# Editing a nanobody against a Rothia MazG domain

The surface covered by this nanobody was largely helical, with charged side chains lying beside nonpolar ones. It belonged to a Rothia protein containing a putative catalytic core domain of the NTP pyrophosphohydrolase MazG. All structures and binding outcomes described here were computed rather than measured.

Target sequence: MLKNDDYVYDMRDDDYYPPHLVQKVADELRKFDELLEAGERDPQKIQARADEVTKNINTLADEFDEEDSEIETVARESIAETFYLILKEYGLEEDFDIEELIAERDW

Starting nanobody: EVQLVESGGRLVRTGGSLRLSCAASGFTTSGSVMGWFRQAPGKEREVVAAIRIRTGLTWHADFVKGRFTISRDNAKNTVYLQMNSLKPEDTAVYYCAAARYFEELGESDYWGQGTQVTVSS

The two are predicted to dock like this:
Amino acid sequence: MLKNDDYVYDMRDDDYYPPHLVQKVADELRKFDELLEAGERDPQKIQARADEVTKNINTLADEFDEEDSEIETVARESIAETFYLILKEYGLEEDFDIEELIAERDW
Amino acid sequence: EVQLVESGGRLVRTGGSLRLSCAASGFTTSGSVMGWFRQAPGKEREVVAAIRIRTGLTWHADFVKGRFTISRDNAKNTVYLQMNSLKPEDTAVYYCAAARYFEELGESDYWGQGTQVTVSS
């Protein structure tokens, strides 16, 4: 599993994002990592978990807005990169297209 | 200061292969993105492929998927574009660029001088 600081690294490094909200995004991404760490390899189940995580991150957008922040370029790329890093840790990075994996995003 | 130097462009025949290199210097601090653009005469510059240097995450334009592959060698501060199954429409000047984020790559202040690729029938 990734270290906590490796989830959405560029968001953590940017003062634009409230740290407690960054941690909520990281906690959602950890649910994807936990599925793969537990040994799940069915592509449909992996996609379903990615959809769940992505939709939960969608719901955090209002919390970012309330604190004068927004899920935009930096966050979008950092979240996509985190999914890639998780897949790579289990040797799955060639089995999924990141843009398709997170197609349920609204950010 | 960031400097980008492209190399490897030349004349090749249709169906041929070519590898472009982009050596970067002064590039030390970022989860940076590097990428390849191309511009054919009379056309707008377009993104070909990009890579996150820290992680190796890549993006490829649809018109090159399966034919071109971007890669990196962080020890050499170099990004490559492997170009296979070349077509005459791939004829262009190829530029290397660097930015902090993929969405900013096309508006970067950091560009190489370009290397000419010509694909003959």

Residues are numbered sequentially along each chain, not by an antibody scheme. The binder's CDR2 loop lay over target residues E81, Y84, L85 and K88, while its CDR3 loop met T73, V74, R76 and E77. Each design was made from, and compared with, the best one so far, called the baseline.

## Design 1: L57→G

Binder L57, in CDR2, rested against target Y84. If it was replaced by glycine, the nanobody was predicted to bind far less strongly.

No reliable pose emerged. Glycine removes the side chain and loosens the backbone, so lost packing and a more mobile loop were both plausible causes. L57 was kept.

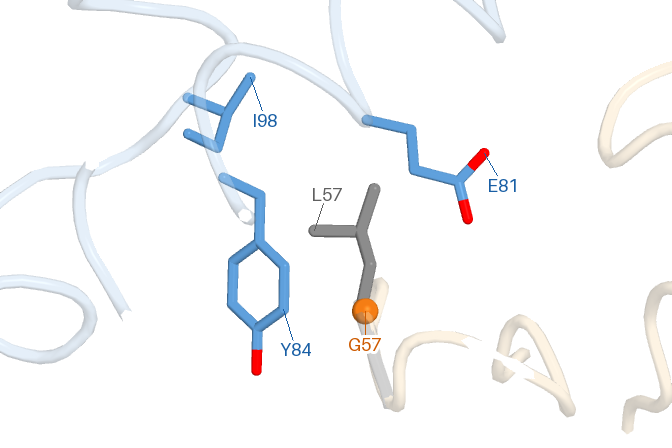
L57→G laid onto the baseline pose, with the old residue in gray, the new one in orange and target E81, Y84 and I98 in blue. The close-ups each come from a single predicted structure, whose polar contacts are dashed; the description keeps to bonds found in a majority of the models.

## Design 2: T55→I

Binder T55, in CDR2, hydrogen-bonded to target E81, packed against E81, Y84 and L85, and made a backbone hydrogen bond to K88. The computed verdict on T55→I was strongly detrimental.

The variant could not be placed with confidence. Isoleucine is branched like threonine but is larger and lacks the hydroxyl, a trade the starting design apparently could not absorb. The baseline stood.

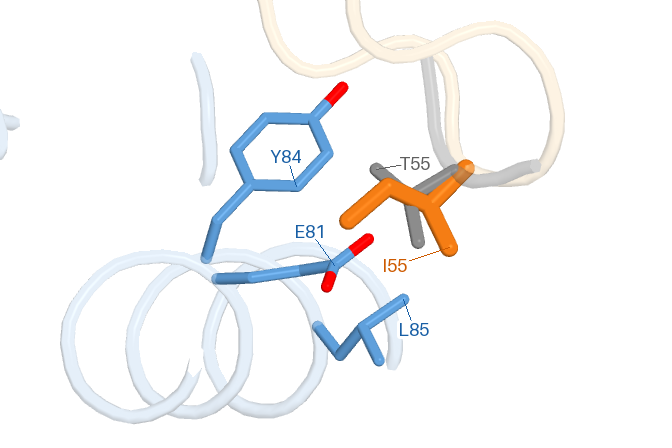
T55→I laid onto the baseline pose, beside target E81, Y84 and L85.

## Design 3: R54→Y and Y101→K

Binder R54, in CDR2, touched target Y9 and formed a salt bridge with E81, while binder Y101, in CDR3, lay against target T73, V74 and E77. When R54→Y and Y101→K were introduced together, predicted binding declined sharply.

There was no dependable structure to inspect. Losing either the charge pair or the aromatic packing could have been responsible, and neither edit was retained.

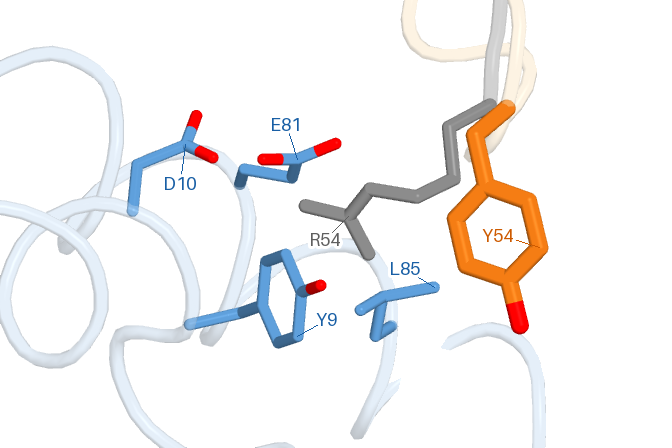
R54→Y laid onto the baseline pose, near target Y9, D10, E81 and L85.

## Design 4: F102→I

Binder F102, in CDR3, met target E77 through both packing and a backbone hydrogen bond. Following F102→I, the target was expected to be bound less well than by the baseline.

The new contacts were uncertain. A branched aliphatic side chain may have supported this part of the loop less well than a flat ring. F102 stayed.

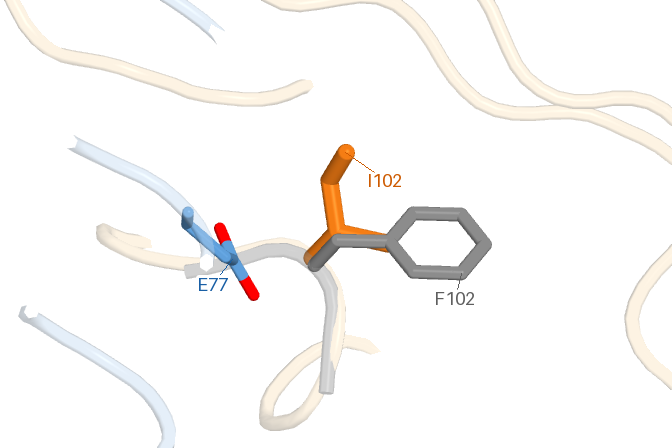
F102→I beside target E77.

## Design 5: T55→Y and L57→H

Binder T55 contacted target E81, Y84, L85 and K88, and binder L57 also leaned on Y84. Changing them to tyrosine and histidine, respectively, greatly worsened modelled binding.

No trustworthy pose was found. Two rings might have crowded target Y84, although the effects of the edits could not be separated. Both were discarded.

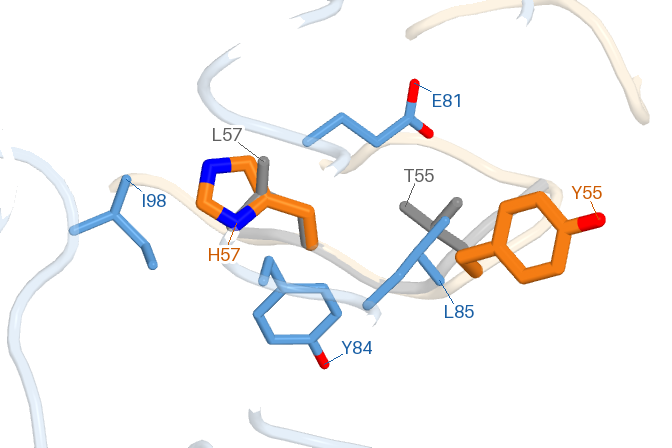
T55→Y and L57→H laid onto the baseline pose, with target E81, Y84, L85 and I98.

## Design 6: L57→M

Target Y84 was the only steady partner of binder L57. If methionine took the leucine's place, the nanobody was predicted to bind more strongly.

M57 kept the contact with target Y84 and also reached A80, E81 and I98. Methionine is longer and more flexible than leucine, which probably let it settle among these side chains while remaining nonpolar. This design became the baseline.

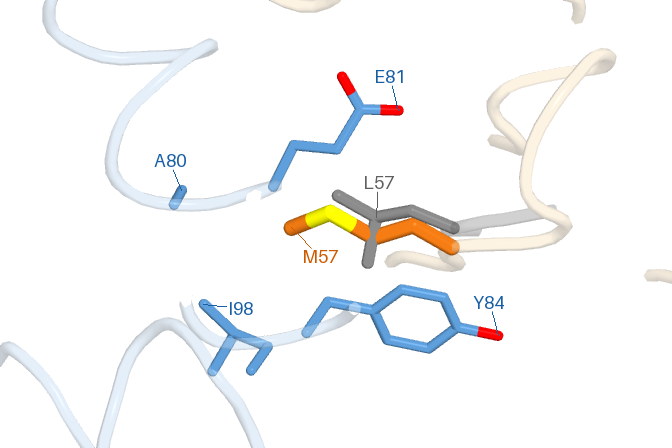
L57→M with target A80, E81, Y84 and I98.

## Design 7: E103→D

Binder E103, in CDR3, packed against and hydrogen-bonded to target T73 and formed a salt bridge with R76. It also made a backbone hydrogen bond to target E77, despite their like charges. E103→D was computed to be detrimental.

D103 kept the interactions with target R76 and E77 but lost both with T73. A backbone hydrogen bond that binder T55 made to target Y84 in the baseline also disappeared. Aspartate, one methylene shorter, seemed to supply the charge without the reach, and E103 was retained.

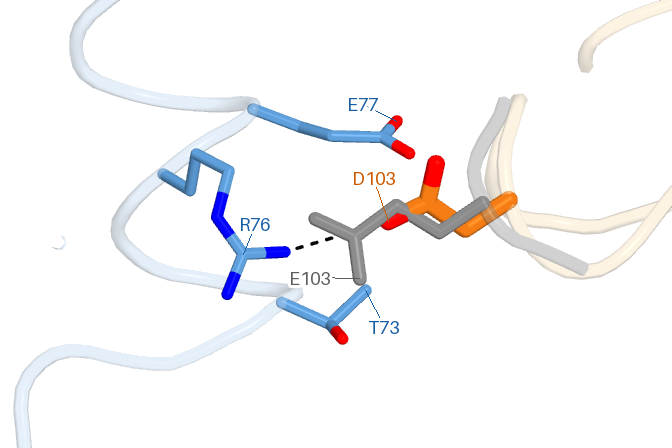
E103→D with target T73, R76 and E77.

## Design 8: E103→Y

The next edit put tyrosine in place of the same binder glutamate, which linked target T73 and R76. When E103→Y entered the baseline, predicted binding fell steeply.

The pose was unresolved. Tyrosine can form hydrogen bonds, but it is bulky and neutral, so the missing salt bridge to target R76 was a likely contributor. The edit was dropped.

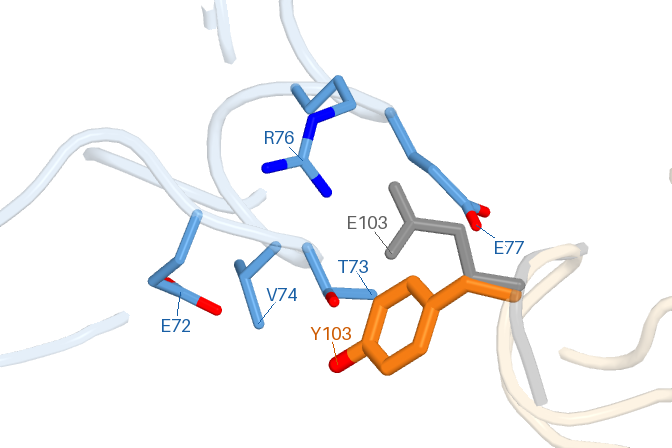
E103→Y laid onto the baseline pose, among target E72, T73, V74, R76 and E77.

## Design 9: F102→R

Binder F102 lay against the acidic target residue E77. Following its replacement by arginine, modelled binding was weaker than that of the baseline.

R102 preserved the backbone hydrogen bond, but it lost the packing and formed no salt bridge with target E77. Meanwhile, binder R52 in CDR2 lost a salt bridge to target E77 and gained one to D10. Ring packing appeared more useful here than an opposite charge, and F102 remained.

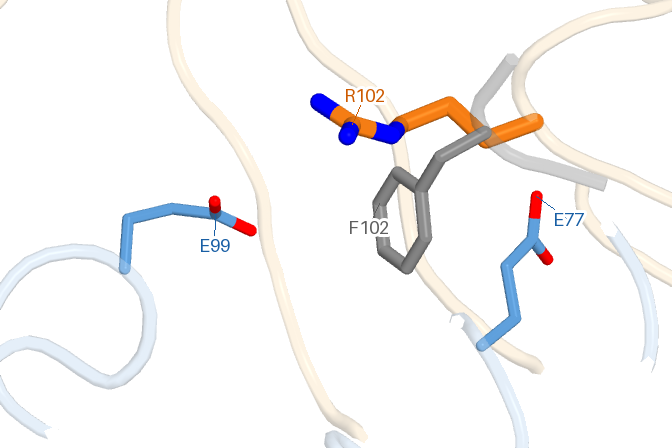
F102→R with target E77 and E99.

## Design 10: E103→F

Binder E103 offered polar contacts to target T73 and R76. Exchanging it for phenylalanine made predicted binding much worse.

The complex could not be modelled with confidence. A phenyl ring can replace neither the side-chain hydrogen bond nor the salt bridge, which plausibly accounted for the decline. The baseline was unchanged.

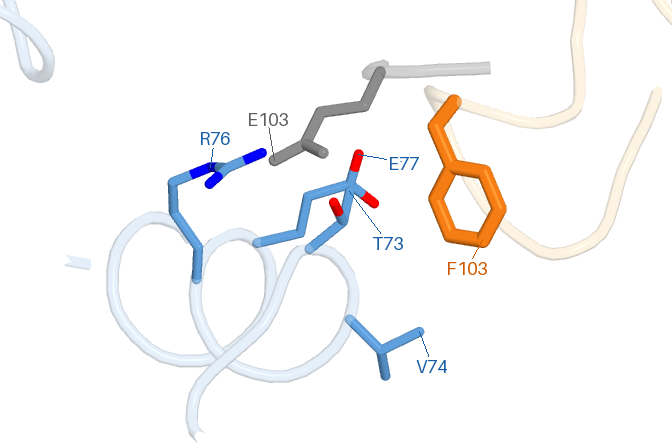
E103→F with target T73, V74, R76 and E77.

## Design 11: T29→F and T55→I

Binder T29, in CDR1, had no persistent target contact. Binder T55 hydrogen-bonded to target E81, packed against E81, Y84 and L85, and made backbone hydrogen bonds to Y84 and K88. If T29→F and T55→I were made together, the nanobody was expected to bind more strongly.

F29 likewise made no lasting contact. I55 kept the packing and the bond to target K88 but gave up those to E81 and Y84. Binder R54 lost its salt bridge to target E81, and binder framework residue R72 no longer sat near the like charge of target K88.

Nonpolar packing or reduced repulsion may have helped. Yet T55→I alone had been strongly unfavorable in design 2, so the difference could have come from F29, from the M57 now present, or from both. The two edits were carried forward together.

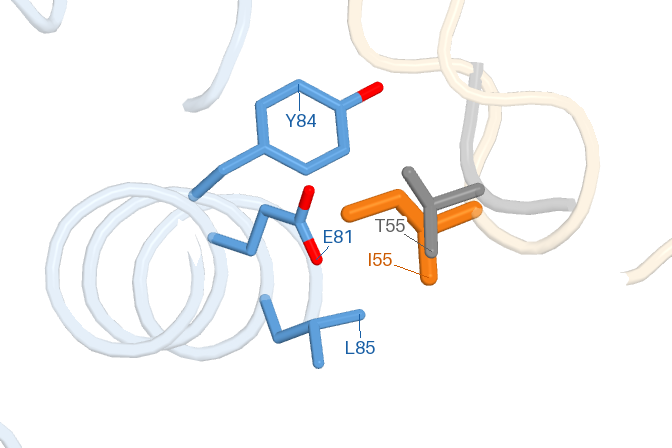
T55→I with target E81, Y84 and L85.

## Design 12: M57→Y

In the new baseline, binder M57 nestled against target E81, Y84 and I98. The computed verdict on M57→Y was strongly detrimental.

Y57 still touched target Y84 and I98 but no longer E81, which regained its salt bridge with binder R54. A rigid ring probably fitted this site less well than a flexible chain. M57 was kept.

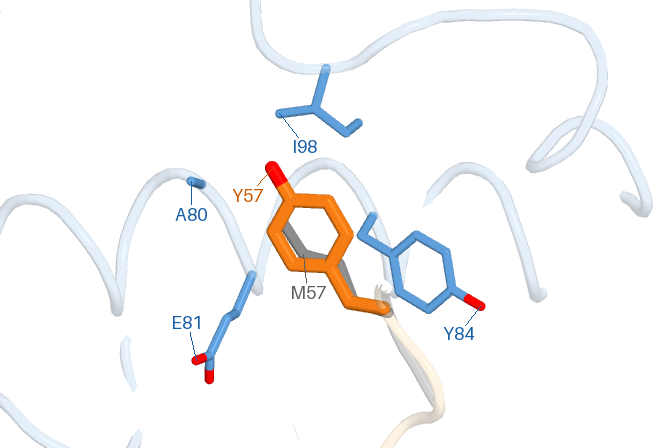
M57→Y with target A80, E81, Y84 and I98.

## Design 13: G31→E

Binder G31, in CDR1, had no stable contact with the target. When glutamate was introduced there, predicted binding improved.

E31 made no stable contact either, so the contacts did not explain the gain. Replacing glycine may have restrained the loop, but that was conjecture. The edit joined the baseline.

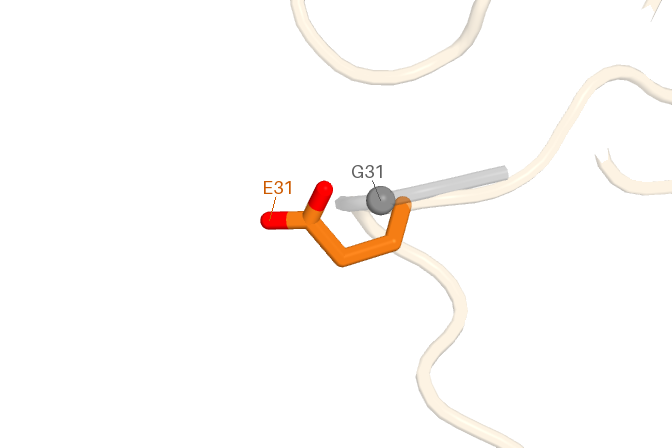
G31→E, with no target residue close enough to be drawn.

## Design 14: E103→F

Binder E103 retained its bonds to target T73, R76 and E77, and now packed against both T73 and R76. Following E103→F in this background, the target was predicted to be bound less well than by the baseline.

F103 lay against target T73 and V74 and kept the backbone bond to E77, but the R76 salt bridge and T73 hydrogen bond were gone. Binder Y101 also lost its packing against target T73. Elsewhere, binder E31 gained packing and a hydrogen bond with target Y9, and binder R52 gained a salt bridge with target D10.

These additions may have made the penalty milder than in design 10, but they apparently could not replace the glutamate's contacts. The edit was not kept.

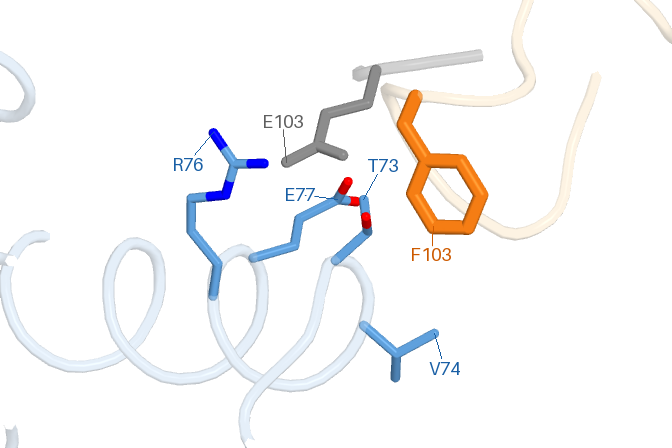
E103→F beside target T73, V74, R76 and E77.

## Design 15: R52→Q and Y101→L

Binder R52 formed salt bridges with target E77 and E81 and packed against E81, while binder Y101 covered target T73, V74 and E77. Together, R52→Q and Y101→L greatly worsened computed binding.

No convincing pose remained. Glutamine lacks arginine's charge and leucine offers less surface than tyrosine, so either edit could have contributed. Both were set aside.

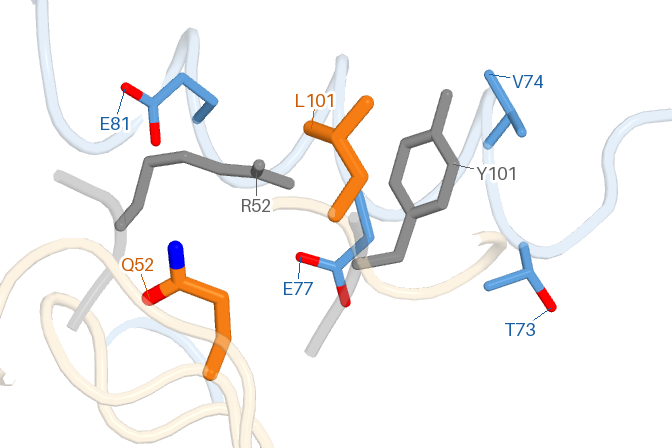
R52→Q and Y101→L with target T73, V74, E77 and E81.

## Design 16: R54→K and F102→G

Binder R54 by now had no consistent target contact, whereas binder F102 still packed against target E77 and shared a backbone hydrogen bond with it. If R54→K and F102→G were combined, the nanobody was predicted to bind far less strongly.

Its placement was uncertain. Removal of the ring was a reasonable suspect, given the other edits at position 102, but a contribution from R54→K could not be excluded. The baseline stood.

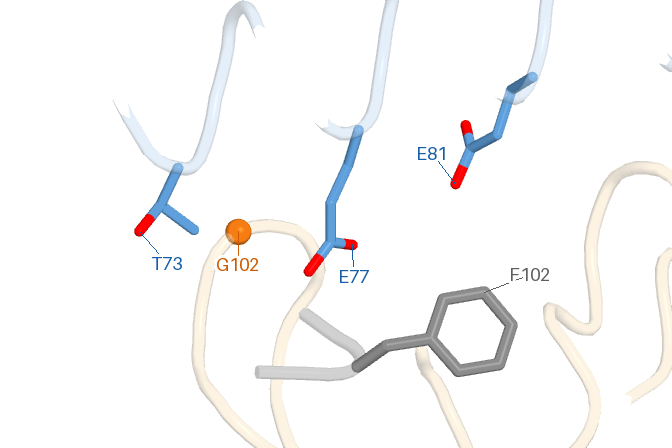
F102→G laid onto the baseline pose, near target T73, E77 and E81.

## The combined edits: T29→F, G31→E, T55→I and L57→M

Design 13 ranked best overall and was predicted to bind far better than the starting nanobody, with a confidently modelled interface.

Final nanobody: EVQLVESGGRLVRTGGSLRLSCAASGFTFSESVMGWFRQAPGKEREVVAAIRIRIGMTWHADFVKGRFTISRDNAKNTVYLQMNSLKPEDTAVYYCAAARYFEELGESDYWGQGTQVTVSS

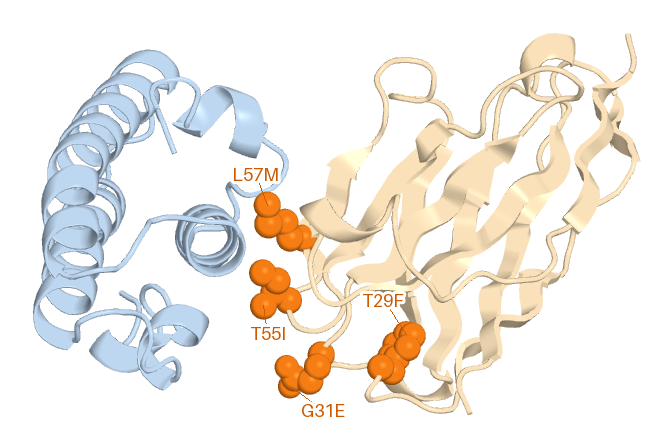
The whole final complex, with the target in pale blue, the binder in pale orange and the side chains that differ from the start as orange spheres.

## What the predictions favored

In the binder's CDR2, the predictions favored a positive charge beside nonpolar packing. R52 paired with target E77 and E81, and flexible M57 fitted against target E81, Y84 and I98. I55 covered target E81, Y84 and L85, although it was favored only in the company of F29 and M57. Binder G56 added a backbone hydrogen bond to target Y84, and binder W59 a hydrogen bond to target E99, but neither was varied.

In CDR3, they favored two aromatic residues followed by glutamate. Y101 lay across target T73, V74 and E77, F102 rested on target E77, and E103 had both the charge for target R76 and the length to reach T73. The case for binder R52 and Y101 was less direct, because each was edited only as part of a pair. In CDR1, F29 and E31 belonged to the best design without steadily touching the target.

The predictions argued against glycine or tyrosine at binder position 57, against giving up the ring at 102, and against a shorter acid or an aromatic side chain at 103.